# Side-chain swaps in a minibinder against a cyanobacterial response regulator

The target is a putative response regulator from Cyanophyceae.

Target sequence: MSLSKKVLIVDDQARWRTMFKTLLGKMDLPLTISESDSIESASQLLKETTFDLAILDLRLVDEENQNLDGLVLLRNIKKKCPETKVILATAYPSKLQEQRKEADAFILKVPDEGMFDIKQFHENVKRLV

Starting binder: NEEFESEELSEEMLTKLQELLVDVTESISENGRLNLEAFAKLMDLIPVFAKSDDDEEKEEFLEEMSEEQREFLEDAVEEYRKENQ

Computed backbone of the complex, before any changes:
Amino acid sequence: MSLSKKVLIVDDQARWRTMFKTLLGKMDLPLTISESDSIESASQLLKETTFDLAILDLRLVDEENQNLDGLVLLRNIKKKCPETKVILATAYPSKLQEQRKEADAFILKVPDEGMFDIKQFHENVKRLV
Amino acid sequence: NEEFESEELSEEMLTKLQELLVDVTESISENGRLNLEAFAKLMDLIPVFAKSDDDEEKEEFLEEMSEEQREFLEDAVEEYRKENQ
Repeated sequence: MSLSKKVLIVDDQARWRTMFKTLLGKMDLPLTISESDSIESASQLLKETTFDLAILDLRLVDEENQNLDGLVLLRNIKKKCPETKVILATAYPSKLQEQRKEADAFILKVPDEGMFDIKQFHENVKRLV
Repeated sequence: NEEFESEELSEEMLTKLQELLVDVTESISENGRLNLEAFAKLMDLIPVFAKSDDDEEKEEFLEEMSEEQREFLEDAVEEYRKENQ
């Protein structure tokens, strides 16, 4: 009996949430997708549901220079839900080298030439769910 | 200053929407590389399509599309409406 794997997408930009959701929906995997546009709503969902995978936008971490709320979320997931895998998505990979080590995989949101690698995304998700 | 919001399904807009749907859905289907600018432009057209009350024009447009393209568009419209209730 195969149960659906639960995926949480946390990104304040609807375009990215829609893109990830669309790409996940094309995988030959039974996935149930939840979305959040903020740290607060993500924290609420994490209290209600155990997820197999979380895709976190590091812009929630990076854009608040003195505020590490997104990093707190990553660390809370790893501490409270050690079986939940985390993919970090960011436009600025060099700024987040320590955070990359805390996550299970990494996605560049601003790839060279503006071309997003769908195959690599699917390979990461398949490996981690 | 009166802002005229374009909610009409012009032939030009529908042609562009179809072109973007073909491009984006083929990239996804082939598990290839997705042009992020094309994806963003496609998503910008979703509200225009969703806001139209011309159900007959929408159905005619959808009938000319592949099943994959239709599913993508319908899913995108549904997500737009969920966020704008």

All structures here are predictions, and the binding outcomes are computed from them rather than measured.

## Trial 1: Position 39

The swap is F to W at position 39, in the binder's second helix, where F39 rests against target T18 and M19. Carrying it, the binder is predicted to bind far better than the starting design.

W39 keeps those contacts, reaches target T22 (which binder F72 stops touching) and hydrogen bonds to the backbone of target R15. The indole probably helps by offering a broader surface and an NH donor that phenylalanine lacks. W39 is carried forward.

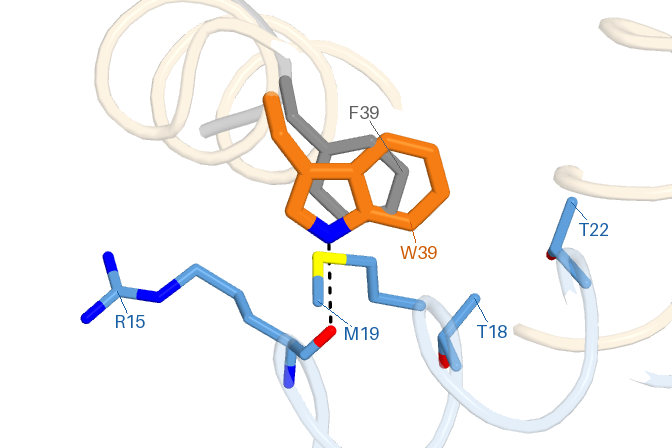
F to W at position 39 near target R15, T18, M19 and T22, with the old side chain gray, the new one orange and target residues blue. Each close-up shows one of several predicted models, with close polar atoms joined by dashes; the text counts only contacts that most of the models share.

## Trial 2: Position 79

Next is E to D at position 79, in the fourth helix. E79 forms a salt bridge with target K21 but lies near the similarly charged target E35. For this variant, predicted binding is about the same as for the best design so far.

D79 preserves the bridge and avoids E35, apparently to little benefit. E79 stays for now.

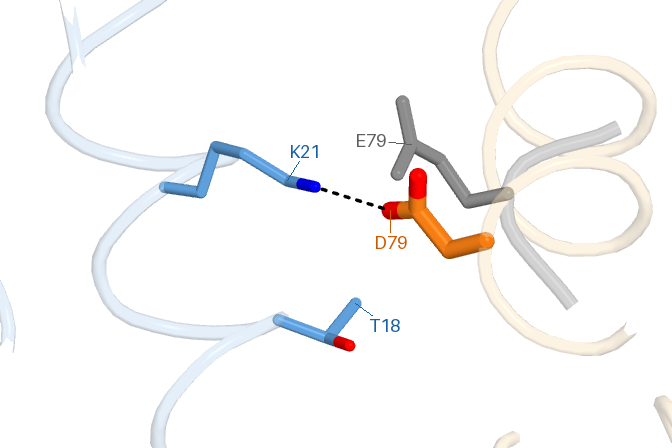
E to D at position 79, with target T18 and K21.

## Trial 3: Positions 34 and 35

This trial combines L to R at position 34 with N to H at position 35, both in the binder's strand. L34 touches target M19 and I118 and pairs its backbone with F116, while N35 lies against target M115. With both swaps present, modelled binding appears greatly diminished.

No reliable bound arrangement emerges. A charge in leucine's greasy site is a plausible cause, but histidine could also contribute. Both are dropped.

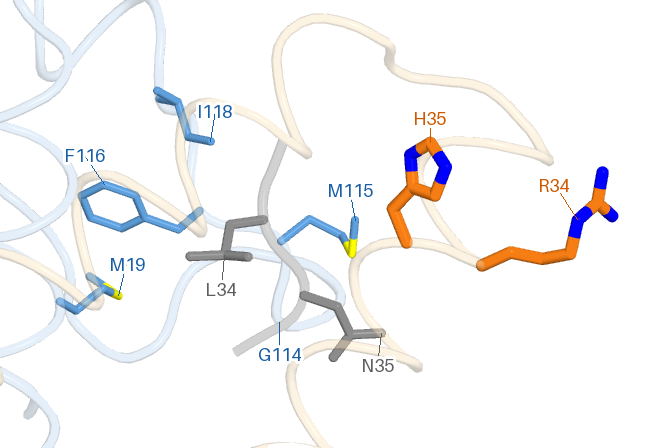
L to R at position 34 and N to H at position 35, overlaid on the earlier pose with target M19, G114, M115, F116 and I118.

## Trial 4: Position 36

The swap is L to Q at position 36, in the second helix. L36 nestles among target W16, M19, P111, G114 and F116, with a backbone hydrogen bond to G114. Carrying glutamine, the binder is severely impaired in predicted binding.

Q36 keeps that bond and adds one to the backbone of target K109, but loses M19 and P111. Binder A40 also loses target R15. The extra hydrogen bond seems poor compensation for putting an amide in a hydrophobic pocket, and L36 stays.

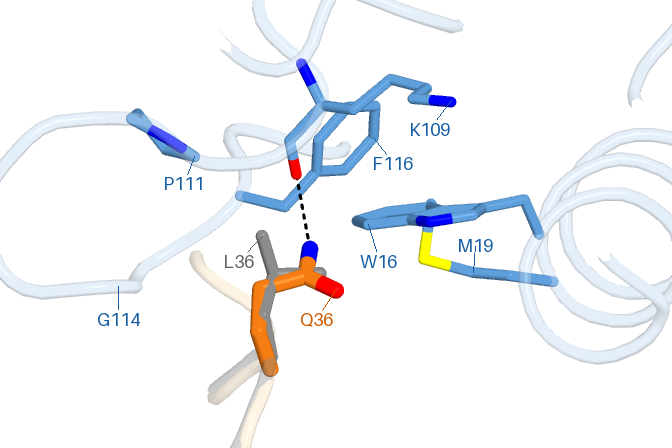
L to Q at position 36, with target W16, M19, K109, P111, G114 and F116.

## Trial 5: Position 83

Here it is E to V at position 83, in the fourth helix. E83 forms a salt bridge with target R17 and sits near target E35. For the valine variant, the interface is expected to bind about as well as before.

V83 makes no consistent contact. Elsewhere, binder L36 trades target P111 for K109, and W39 picks up target W16. Losing an attraction and a repulsion together may roughly cancel out. The swap is not kept.

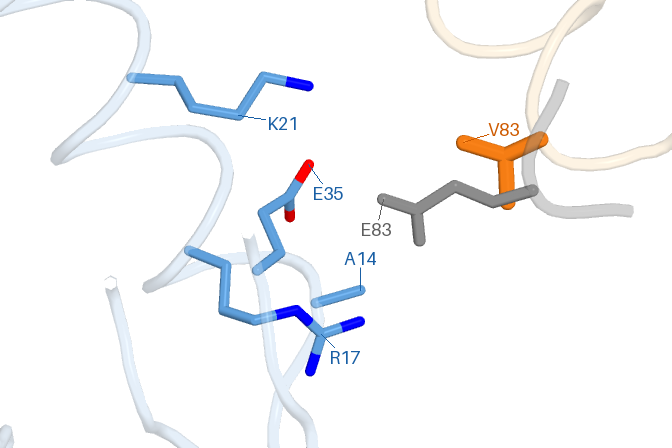
E to V at position 83, with target A14, R17, K21 and E35.

## Trial 6: Position 83

E to Q at position 83 removes the charge facing target R17 and E35 while preserving the side chain's shape. In its presence, computed binding appears essentially unaffected.

Q83 only grazes target A14 and T18. Since both neutral replacements are tolerated, the R17 bridge looks dispensable. E83 remains.

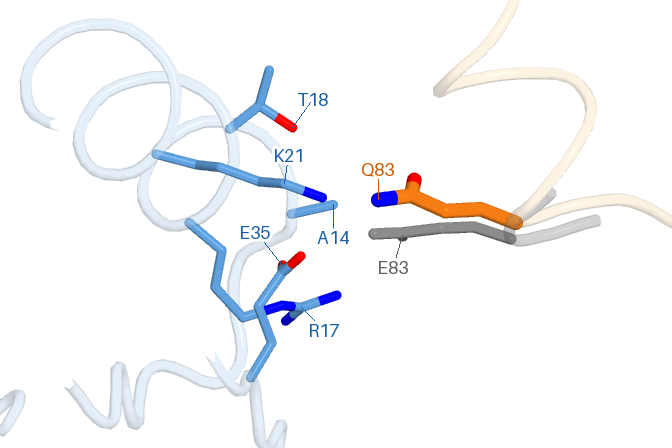
E to Q at position 83, with target A14, R17, T18, K21 and E35.

## Trial 7: Position 32

The swap is G to I at position 32, in the loop before the strand. G32 makes a backbone hydrogen bond with target I118. Carrying isoleucine, the binder is predicted to bind far worse than the best design so far.

The model cannot place it convincingly on the target. Glycine can adopt backbone angles that branched residues resist, and this loop may need them. G32 stays.

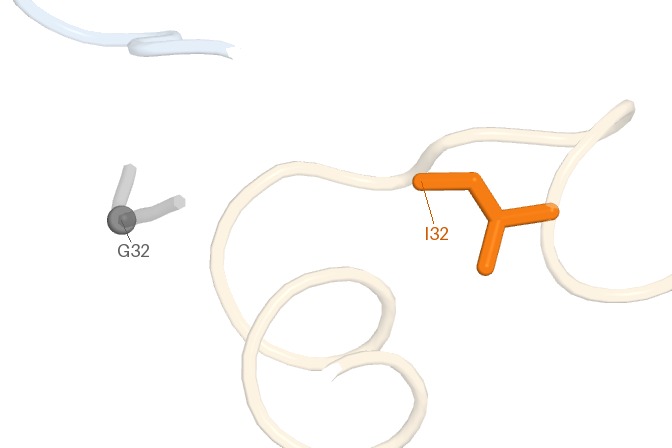
G to I at position 32, overlaid on the earlier pose, with no target residue near enough to draw.

## Trial 8: Positions 33 and 36

R to N at position 33 comes with L to E at position 36. R33, in the strand, leans on target M115, and L36 fills the pocket around target W16 and F116. For this variant, the modelled interface binds worse.

N33 still touches M115. E36 keeps W16 and the G114 backbone bond and forms a salt bridge with target R15, but gives up M19, P111 and F116. Lost hydrophobic packing would fit trial 4, although N33 may play a part. Neither is kept.

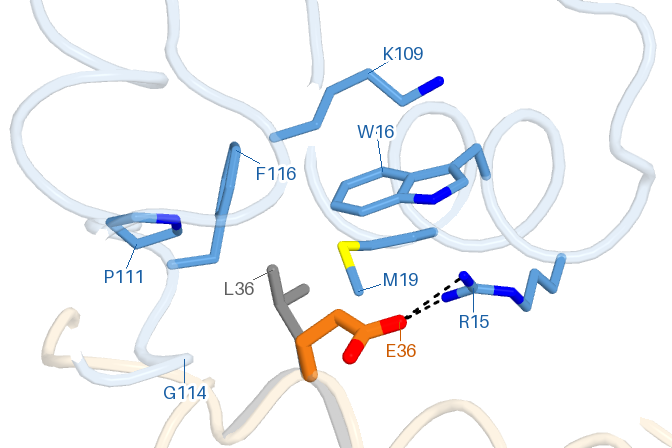
L to E at position 36, with target R15, W16, M19, K109, P111, G114 and F116.

## Trial 9: Position 34

This time it is L to F at position 34, where leucine contacts target M19 and I118. In the presence of phenylalanine, predicted binding appears sharply reduced.

The complex has no dependable pose. Being hydrophobic is apparently not enough here: a rigid ring may fit badly and disturb the backbone pairing with target F116. L34 stays.

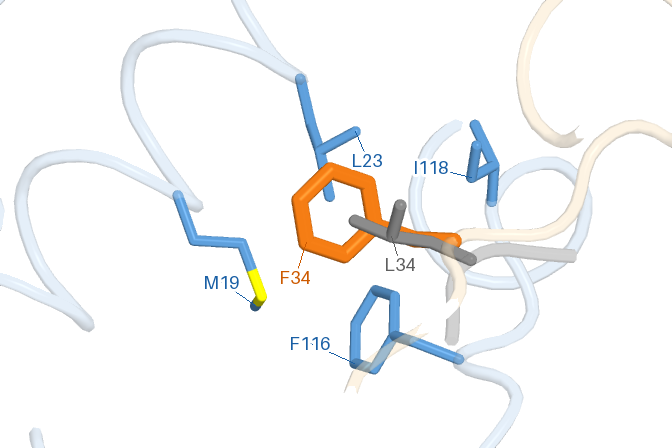
L to F at position 34, with target M19, L23, F116 and I118.

## Trial 10: Positions 32 and 34

The swaps are G to V at position 32 and L to E at position 34, residues whose backbones bond to target I118 and F116, respectively. Carrying both, the binder is heavily impaired in computed binding.

Its placement becomes uncertain. Valine could strain the loop and glutamate could bury a charge, but their effects cannot be separated. Both are discarded.

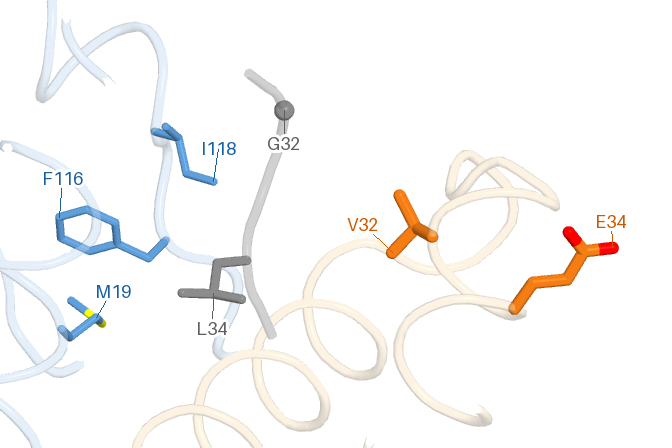
G to V at position 32 and L to E at position 34, overlaid on the earlier pose with target M19, F116 and I118.

## Trial 11: Positions 33 and 35

R to K at position 33 is paired with N to Q at position 35. Both original residues touch target M115. For this variant, the interface is predicted to bind far worse.

No trustworthy complex is found, even though both swaps are chemically conservative. The contacts do not explain why, or which swap matters. Neither goes forward.

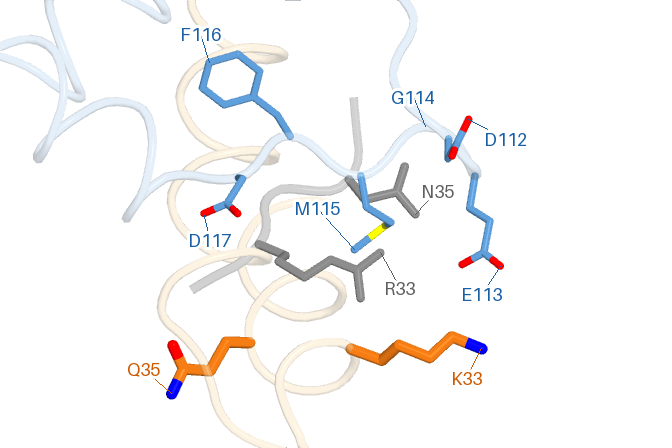
R to K at position 33 and N to Q at position 35, overlaid on the earlier pose with target D112 through D117.

## Trial 12: Positions 40 and 79

This trial joins A to Y at position 40 with E to D at position 79. A40, in the second helix, touches target R15, and E79 pairs with target K21. With these swaps present, modelled binding appears enhanced.

Y40 lies against R15 and hydrogen bonds to target W16, while D79 holds the K21 bridge. Contact with target T22 passes from binder W39 back to F72. Because D79 alone changed little in trial 2, tyrosine is the likelier contributor, with a ring suited to arginine and a hydroxyl able to hydrogen bond. Both swaps join W39 in the best design so far.

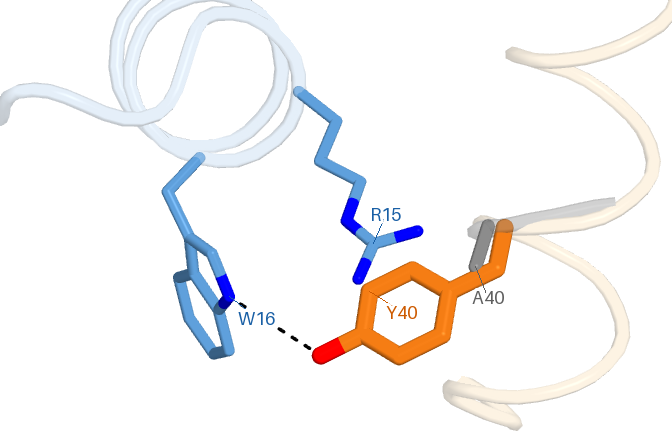
A to Y at position 40, with target R15 and W16.

## Trial 13: Positions 34 and 36

The swaps are L to K at position 34 and L to M at position 36. Both leucines touch target M19, with L34 also reaching I118 and L36 reaching W16 and F116. Carrying the pair, the binder is expected to bind far worse than the best design so far.

The prediction settles on no credible pose. Lysine in a nonpolar site is the more obvious suspect, but methionine is untested alone. Both leucines stay.

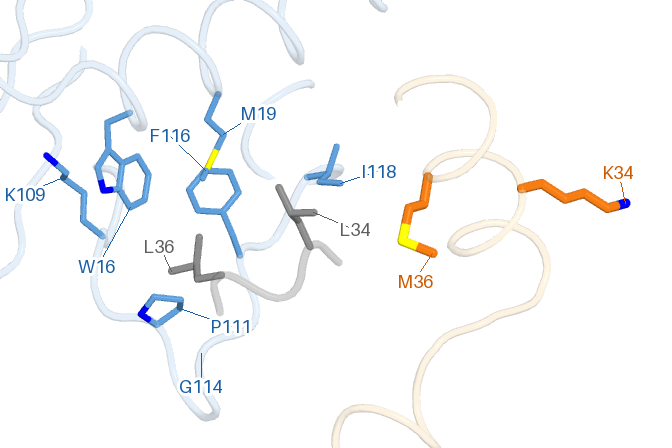
L to K at position 34 and L to M at position 36, overlaid on the earlier pose with target W16, M19, K109, P111, G114, F116 and I118.

## Trial 14: Positions 32 and 72

G to L at position 32 accompanies F to Q at position 72. G32 bonds to the backbone of target I118, and F72, in the fourth helix, rests on target T22. For this variant, the computed interface binds much worse.

The binding mode is unresolved. Losing glycine may be sufficient, as in trial 7, so this says little about F72. Both swaps are dropped.

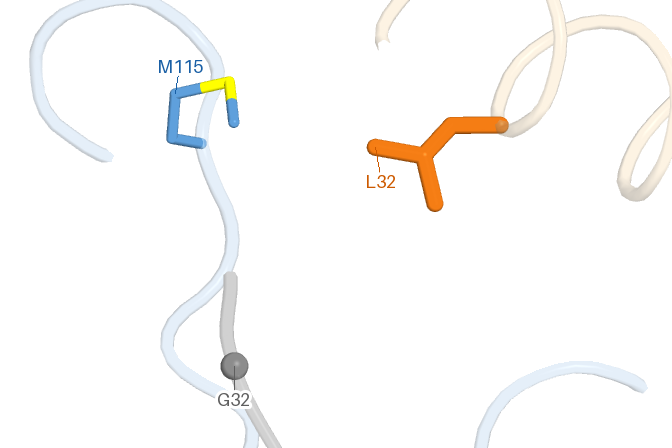
G to L at position 32, overlaid on the earlier pose with target M115.

## Trial 15: Positions 40 and 79

Here the swaps are Y to N at position 40 and D to W at position 79. Y40 engages target R15 and W16, and D79 pairs with target K21. In their presence, predicted binding appears diminished.

N40 hydrogen bonds to R15 but loses the ring packing and the W16 bond. W79 touches target T18 and cannot form the salt bridge. Either loss could be responsible, and Y40 and D79 stay.

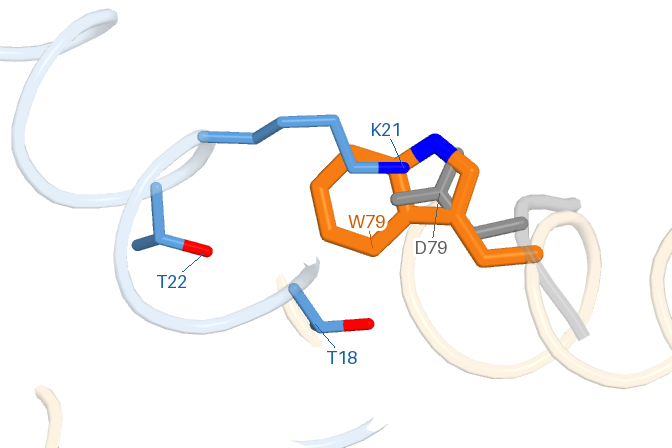
D to W at position 79, with target T18, K21 and T22.

## Trial 16: Position 27

The swap is S to A at position 27, in the first helix, where serine just brushes target I118. Carrying alanine, the binder is about unchanged in predicted binding.

A27 makes the same faint contact, suggesting that the hydroxyl contributes little. S27 is retained.

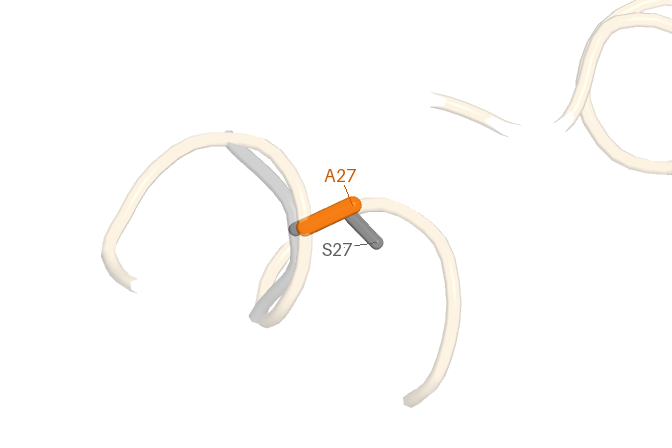
S to A at position 27, with no target residue near enough to draw.

## Trial 17: Position 31

Next is N to L at position 31. This loop residue lies against target K119 and hydrogen bonds to H122. For the leucine variant, the interface is modelled as binding far worse.

The binder has no well-defined position. Leucine is similar in size, but its side chain cannot hydrogen bond, which may cost both the H122 link and the loop's shape. N31 stays.

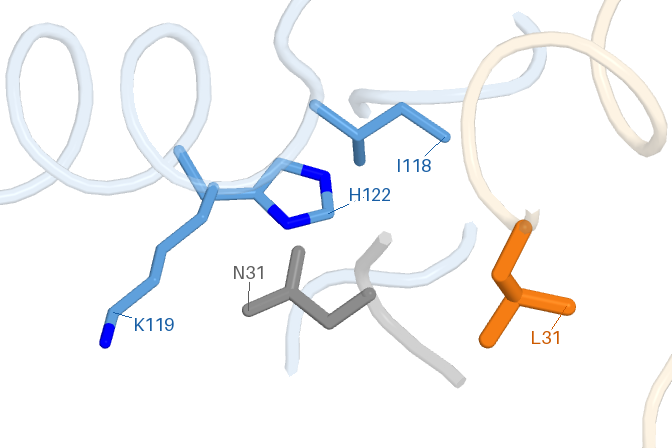
N to L at position 31, overlaid on the earlier pose with target I118, K119 and H122.

## Trial 18: Position 35

The swap is N to Y at position 35, where asparagine contacts target M115. In the presence of tyrosine, computed binding appears greatly weakened.

No convincing pose results. Every replacement tried here is larger than asparagine, so size or local backbone geometry may matter, though only tyrosine is tested alone. N35 stays.

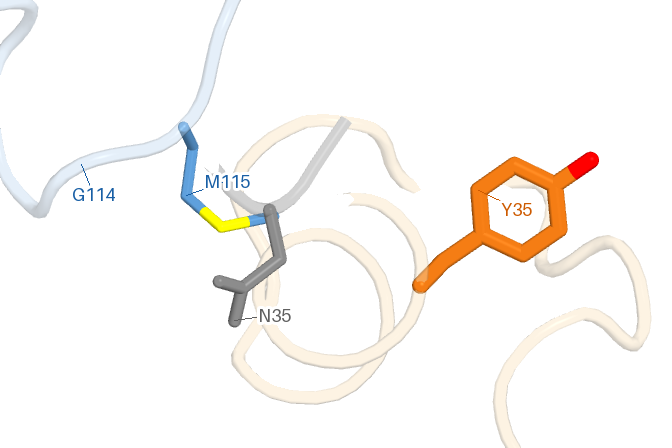
N to Y at position 35, overlaid on the earlier pose with target G114 and M115.

## What this target wants from a binder

The best design overall comes from trial 12 and carries F to W at position 39, A to Y at position 40 and E to D at position 79. Its interface is modelled with confidence, and it is predicted to bind far better than the starting design.

Final binder: NEEFESEELSEEMLTKLQELLVDVTESISENGRLNLEAWYKLMDLIPVFAKSDDDEEKEEFLEEMSEEQREFLEDAVEDYRKENQ

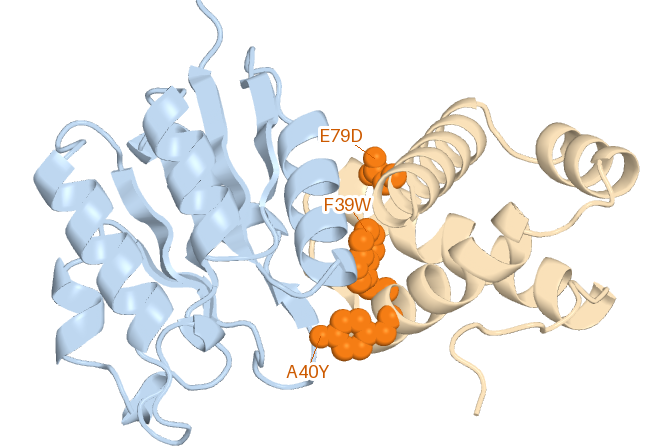
The final complex, with the target pale blue, the binder pale orange and side chains that differ from the start as orange spheres.

The predictions favor preserving binder positions 31 to 36, whose backbone pairs with target G114, F116 and I118. That means a hydrogen-bonding asparagine at 31, glycine at 32, leucine against target M19 and I118 at 34, a compact asparagine at 35 and leucine in the W16 and F116 pocket at 36. R33 is best left too, though it is never changed alone. Avoid bulk at 32 and 35, a ring or charge at 34, and polar side chains at 36, even ones that add a hydrogen bond or salt bridge.

The predicted gains come from the second helix, where the target's R15, W16, T18 and M19 suit large aromatics that can also hydrogen bond: tryptophan at binder position 39 and probably tyrosine at 40. At the edges, either acid serves at 79 opposite target K21, while positions 27 and 83 tolerate the swaps tried without a clear gain.